# Variants of a minibinder against a bacterial NUDIX hydrolase

The target is a bacterial NUDIX hydrolase.

Target sequence: MELFSKPSASAIITKNVNSKKYILIQERFKENSALENGLLEIPGGKIREFENIYDCLRREVKEETGLDVIKIQGENNSTIIDYNEYKVLNYTPFTCDQNIKGYYPIMTETFICEASGTLLTCTDEAKNQRWISLEELSNLLQSNESRFYPMHIAALKKYSNIFNV

Starting binder sequence: SSDEFRGDDPDHAFVAFDVLANLDVSSFSEEQKKAVRAFAEALLEYQITGEVTEELRETFRELIRVLEENGKTFEVYRLR

Co-folded model of the target and the binder:
Amino acid sequence: MELFSKPSASAIITKNVNSKKYILIQERFKENSALENGLLEIPGGKIREFENIYDCLRREVKEETGLDVIKIQGENNSTIIDYNEYKVLNYTPFTCDQNIKGYYPIMTETFICEASGTLLTCTDEAKNQRWISLEELSNLLQSNESRFYPMHIAALKKYSNIFNV
Amino acid sequence: SSDEFRGDDPDHAFVAFDVLANLDVSSFSEEQKKAVRAFAEALLEYQITGEVTEELRETFRELIRVLEENGKTFEVYRLR
Repeated sequence: MELFSKPSASAIITKNVNSKKYILIQERFKENSALENGLLEIPGGKIREFENIYDCLRREVKEETGLDVIKIQGENNSTIIDYNEYKVLNYTPFTCDQNIKGYYPIMTETFICEASGTLLTCTDEAKNQRWISLEELSNLLQSNESRFYPMHIAALKKYSNIFNV
Repeated sequence: SSDEFRGDDPDHAFVAFDVLANLDVSSFSEEQKKAVRAFAEALLEYQITGEVTEELRETFRELIRVLEENGKTFEVYRLR
């Protein structure tokens, strides 16, 4: 039987408070997953069959954080080709990451987003959802990189290198 | 060629983030780093709204000046 990788989408959710920029971070919390529980991550999840990736981002962010995504990097520049039983979304994420060994064949596409609403701090698959400053993000990446869920490390470093120079 | 930002070209916006992500700013002053951040923010806003603003043009010109002050160039690539 041929096995395939699983596509997912991830959200770097940002906000400004008093001219200071923050991103949303959370801790993985999945039943029977002791190895990954407590790792720092950004919201996201697997894309359902035929699900538009932007709908996936909105759904997963809502489920994991309670927030409503209101802006997604690049969404207004995306296009659709609709022919012959195909409806093909063309899009560009902020970055893409693929796990190429081990037990979890996940691929993730990361987008920079803005959201509104009341942040939840414990949901079915995440806990300790909180806003951290870009300075704190950079410090964690420099001093405690291994605290992060590996699928998100490169994307968060790229983000920090651009926006927290 | 490095001073010819085409703000209405979304391929330039995508390429510019890759350039910014790999930019070595270790020699930059805090004022110069603020100029880099200001361009990054204006570029992201452009990717959200699709509208080229005067702020994007102004921050790009300032970025180019800061790069030249540090002996660097900024190349904007056209993608197809």

Nothing here is measured: all structures and all effects on binding are computational predictions.

(1) The complex formed with the I48L variant is predicted to be much tighter than that of the starting design, the first parent. Ile48, in binder helix 2, packs against target Lys71. Leucine keeps that contact and a backbone hydrogen bond to target Asn76, and also reaches target Ile72, Gln73 and Glu114. Elsewhere, binder Thr49 gains a backbone hydrogen bond to Asn76 and binder Glu41 packs against target Lys21, while binder Leu44 loses Gln73. Branching farther from the backbone probably lets the nonpolar side chain fit these target strands better. This variant becomes the parent.

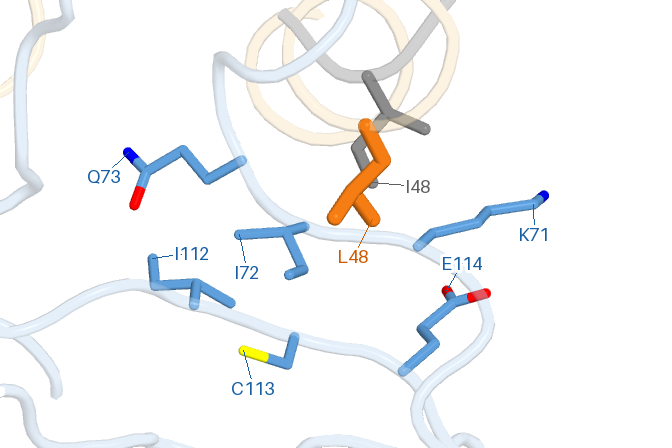
I48L with target Lys71, Ile72, Gln73 and Glu114, showing the old side chain in gray, the new one in orange and target residues in blue. In every panel, a dashed line is a polar contact in that particular model; only those that persist from model to model count as bonds in the text.

(2) Carrying Q47V, the binder improves on the parent in predicted binding. Gln47, in binder helix 2, both hydrogen-bonds to and rests against target Gln73. Valine gives up that bond but retains the packing and a backbone-to-backbone hydrogen bond with target Gly74. Binder Leu48 gains target Cys113, while binder Phe14 and Glu41 lose some packing. A compact side chain may suit this target loop by letting the neighboring leucine settle in. Q47V is carried forward.

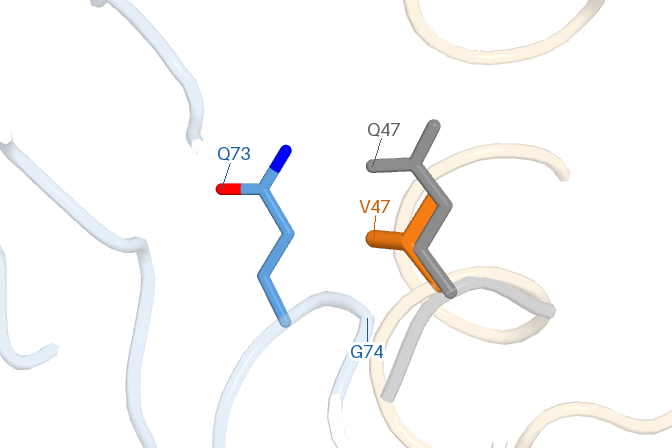
Q47V with target Gln73 and Gly74.

(3) V36N, when placed in the parent, shifts predicted binding sharply for the worse. Val36, in binder helix 2, lies against the target's terminal Val165. The variant has no reliably modelled bound position, so its contacts cannot be described. Asparagine is polar and a poor helix former, and either property could unsettle this part of the binder. Val36 stays.

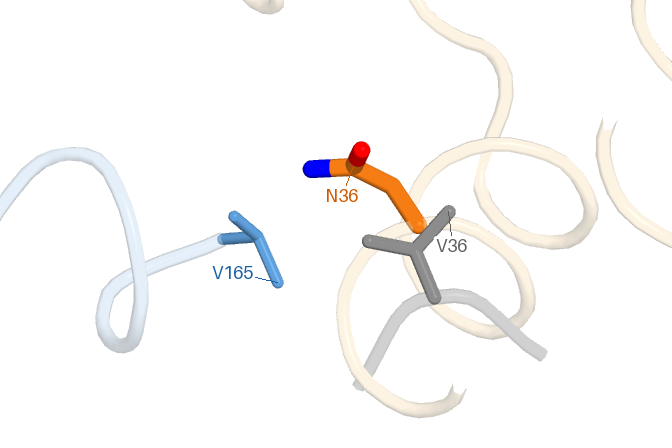
V36N with target Val165.

(4) D11S is a probable wash for computed binding. Neither aspartate nor serine at this site in binder helix 1 makes a lasting contact with the target. Binder Val25 loses its packing against target Val165, at no evident cost. The swap is not kept.

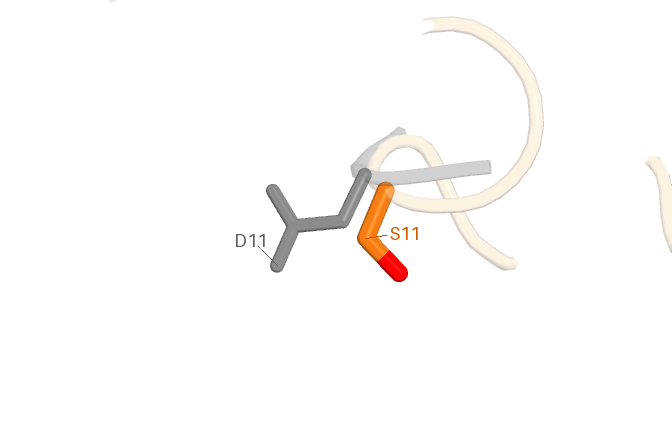
D11S, with no target residue near enough to draw.

(5) Swapping in F74E yields a binder predicted to be stronger than the parent. Position 74, in binder helix 4, has no persistent contact with the target as either phenylalanine or glutamate, so the contacts do not explain the gain. Trading an aromatic ring for a negative charge might act through the binder's fold or overall charge. F74E joins the parent.

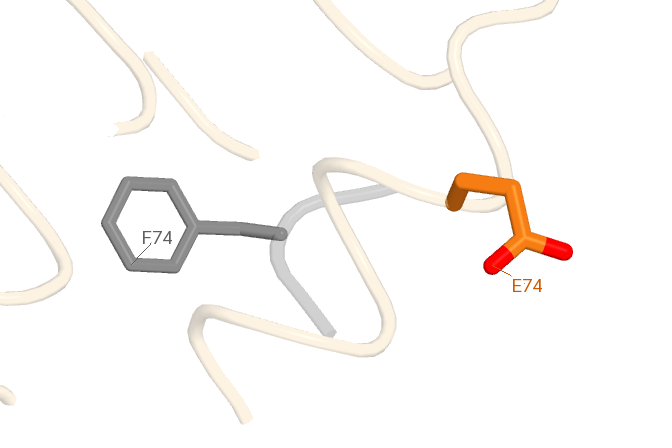
F74E, with the old binder laid onto the new pose and no target residue near enough to draw.

(6) For the L44F variant, the computed verdict is destabilizing for binding. Leu44, in binder helix 2, sits against the nonpolar target residues Ile112 and Phe163. Phenylalanine keeps both and adds target Thr14 and Lys21, while binder Leu48 gains Ile112. The larger ring may crowd a site that leucine already fills, so touching more residues need not mean a better fit. Leu44 is retained.

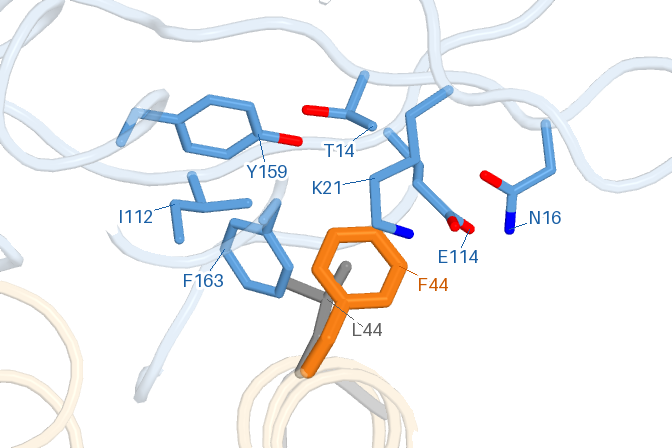
L44F with target Thr14, Lys21, Ile112 and Phe163.

(7) The complex bearing T49S is expected to be about as tight as the parent's. Threonine and serine at this position in binder helix 2 both hydrogen-bond to target Asn76 through the backbone, which probably explains why losing a methyl group matters little. The parent is unchanged.

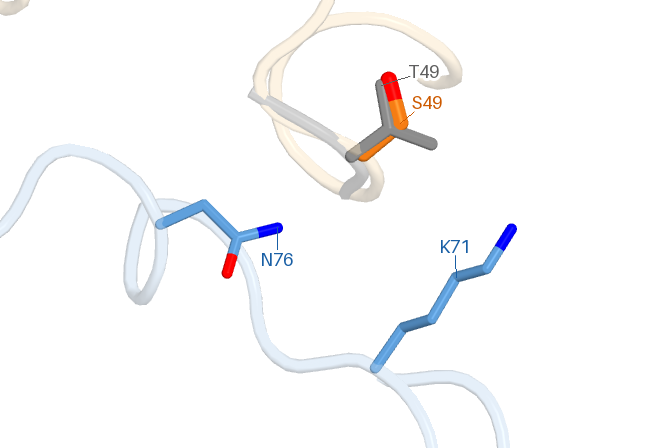
T49S with target Lys71 and Asn76.

(8) Carrying L48F, the binder is essentially unchanged in predicted binding. In the current parent, Leu48 contacts target Lys71, Cys113 and Glu114. Phenylalanine keeps these and adds target Ile72, Gln73 and Ile112, along with a backbone hydrogen bond to target Asn76. The site apparently has room for a ring, but leucine may already supply most of the useful nonpolar packing. Leu48 stays.

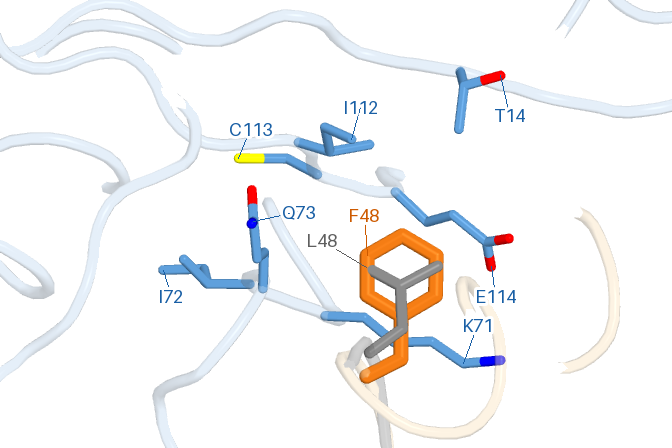
L48F with target Lys71, Ile72, Gln73, Ile112, Cys113 and Glu114.

(9) V36M, placed in the parent, leaves modelled binding about where it was. Binder Val36 touches target Val165, whereas methionine holds no consistent target contact. That contact therefore seems dispensable, and the penalty for asparagine more likely reflects polarity or helix stability. The swap is set aside.

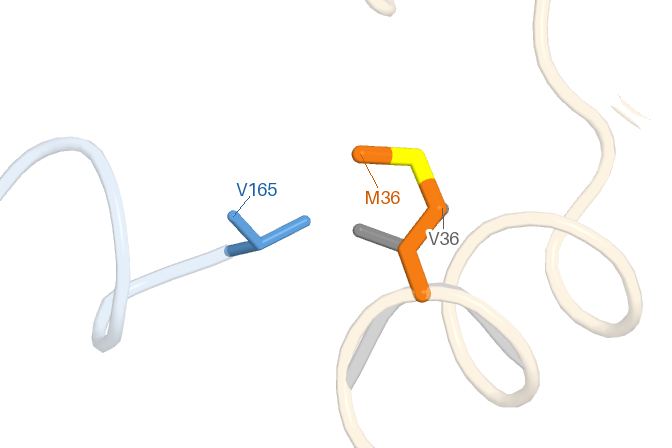
V36M with target Val165.

(10) L48S brings a probable large impairment in computed binding. Serine hydrogen-bonds to the backbone of target Gly74 but forfeits leucine's packing against target Lys71, Cys113 and Glu114. The changes extend to binder helix 1, where Phe14 loses target Thr92 and Phe17 loses target Phe94 and Phe163. Binder Leu44 gains target Gln73 and binder Glu45 forms a salt bridge with Lys71, without making up the loss. This suggests that nonpolar bulk at position 48 helps seat the whole binder. The parent keeps leucine.

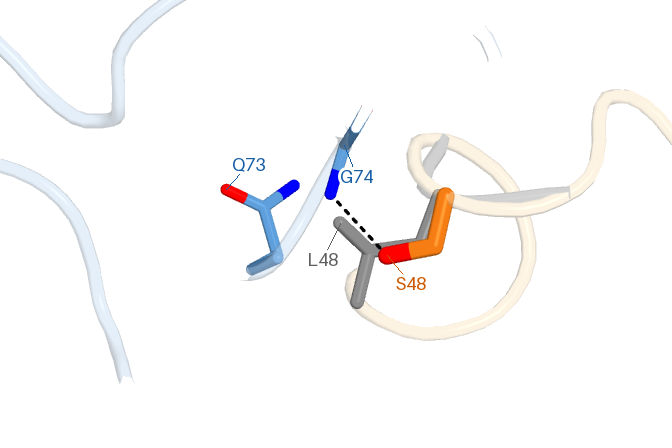
L48S with target Gln73 and Gly74, the old binder laid onto the new pose.

(11) With V47F swapped in, the binder ends up weaker by prediction. Like valine, phenylalanine rests on target Gln73 and keeps the backbone hydrogen bond with target Gly74. Binder Phe17 gains target Ile112 and binder Glu45 pairs with target Lys71, but binder Leu48 loses target Cys113. The ring may nudge the adjacent leucine out of its preferred seat. Val47 is retained.

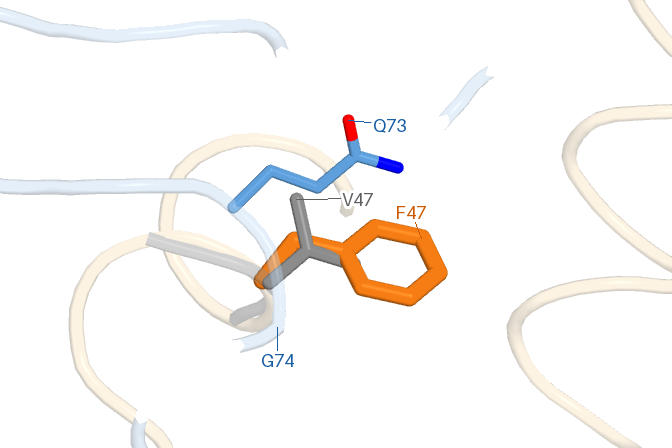
V47F with target Gln73 and Gly74.

(12) For F14P, the predicted verdict is neutral for binding. Phe14, in binder helix 1, packs against target Thr92, which proline only grazes. Since the swap removes an aromatic ring and introduces a residue that often disturbs helices, the tolerance suggests that this contact contributes little. The swap is not carried forward.

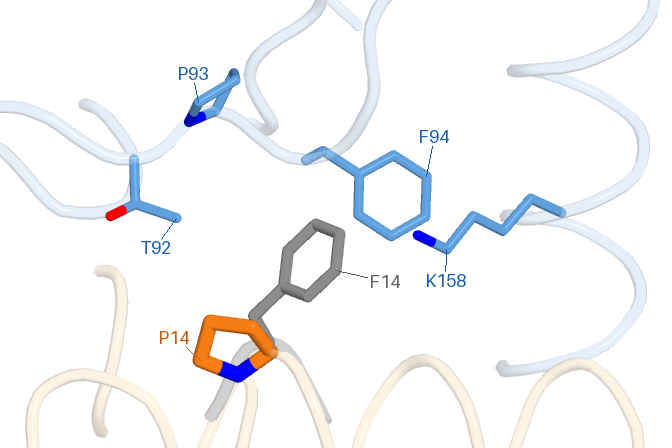
F14P with target Thr92, Pro93, Phe94 and Lys158.

(13) The complex formed with the V36L variant is modelled as about as stable as the parent's. Leucine makes only glancing contact with target Val165, against which binder Val36 packs. Together with methionine and asparagine, this suggests that nonpolar character matters more here than exact shape. Valine remains.

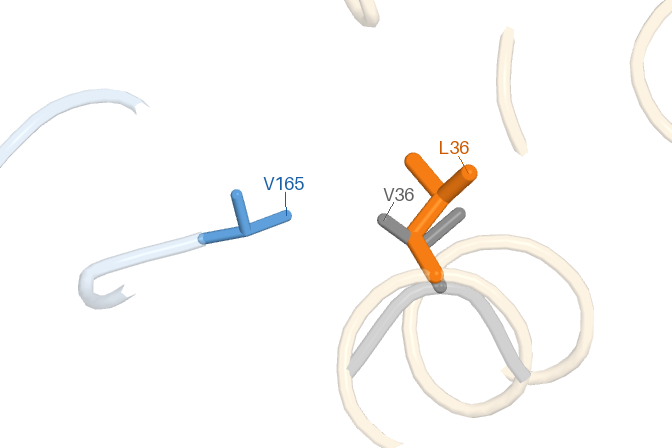
V36L with target Val165.

(14) Carrying L48Q, the binder is greatly impaired in predicted binding. Binder Leu48 lies against target Lys71, Cys113 and Glu114, whereas the glutamine variant cannot be placed on the target with confidence. Glutamine is much closer to leucine in size than serine is, so the site probably needs nonpolar character as well as reach. The parent stands.

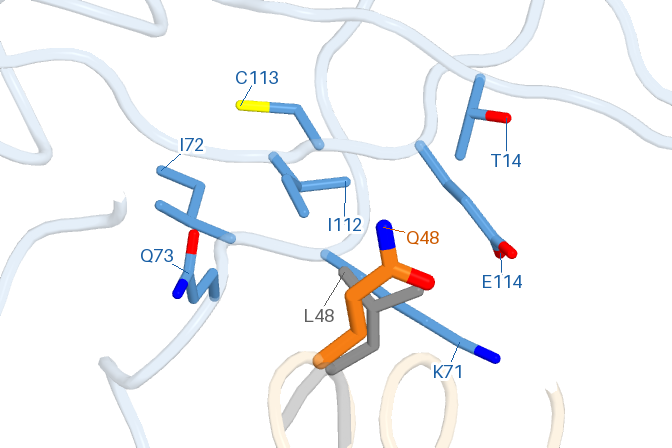
L48Q laid onto the earlier design's pose, with target Lys71, Ile72, Gln73, Ile112, Cys113 and Glu114.

(15) V47M, when placed in the parent, shifts predicted binding unfavorably. Methionine preserves valine's contacts with target Gln73 and Gly74. Binder Glu45 gains a salt bridge with target Lys71, and binder Leu48 picks up target Ile72 and Gln73 but loses target Cys113. The Cys113 contact is also absent with glutamine or phenylalanine at binder position 47, supporting the inference that larger side chains there alter how Leu48 sits. Val47 is kept.

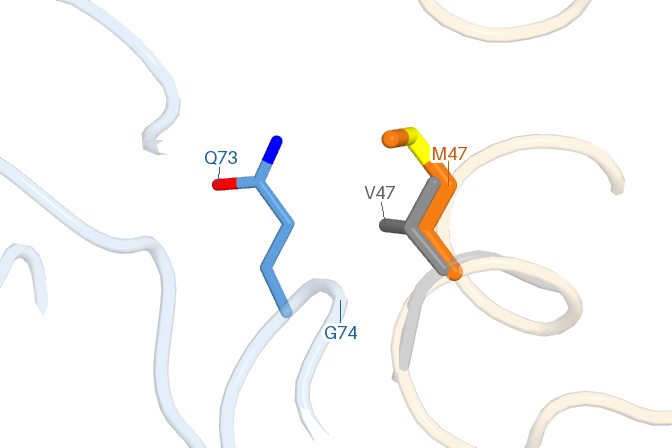
V47M with target Gln73 and Gly74.

The best design overall carries Q47V/I48L/F74E. It is predicted to bind far better than the starting design, and its interface is modelled with confidence.

Final binder sequence: SSDEFRGDDPDHAFVAFDVLANLDVSSFSEEQKKAVRAFAEALLEYVLTGEVTEELRETFRELIRVLEENGKTEEVYRLR

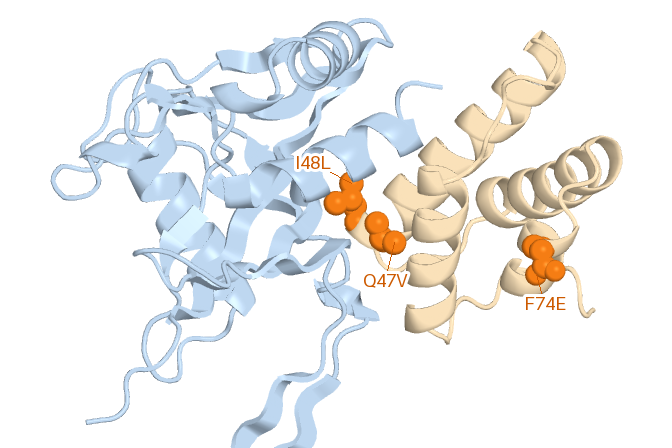
The whole final complex, with the target in pale blue, the binder in pale orange and the side chains that differ from the start as orange spheres.

The predictions favor a binder whose helix 2 carries a sizeable nonpolar side chain at position 48, against target Lys71, Cys113 and Glu114. Leucine and phenylalanine serve about equally, while isoleucine, serine and glutamine fare far worse. Binder position 47, beside target Gln73 and Gly74, favors compact valine over glutamine, methionine or phenylalanine. Binder position 44 favors leucine over phenylalanine against target Ile112 and Phe163. Position 36 accepts valine, leucine or methionine but not asparagine, and away from the interface, position 74 favors glutamate over phenylalanine.

In the rest of the modelled interface, binder Phe17, Leu20, Ala21 and Ala40 cover the nonpolar patch around target Ile162 and Phe163, binder Lys33 and Arg37 meet target Val165, and binder Glu41 forms a salt bridge with target Lys21. No swap tests these positions, whereas binder positions 11, 14 and 49 each tolerate the one tried. Overall, the predictions favor well-fitted nonpolar packing along helix 2, avoiding polar side chains at positions 36 and 48 and extra bulk at 44 and 47, even where that bulk adds contacts.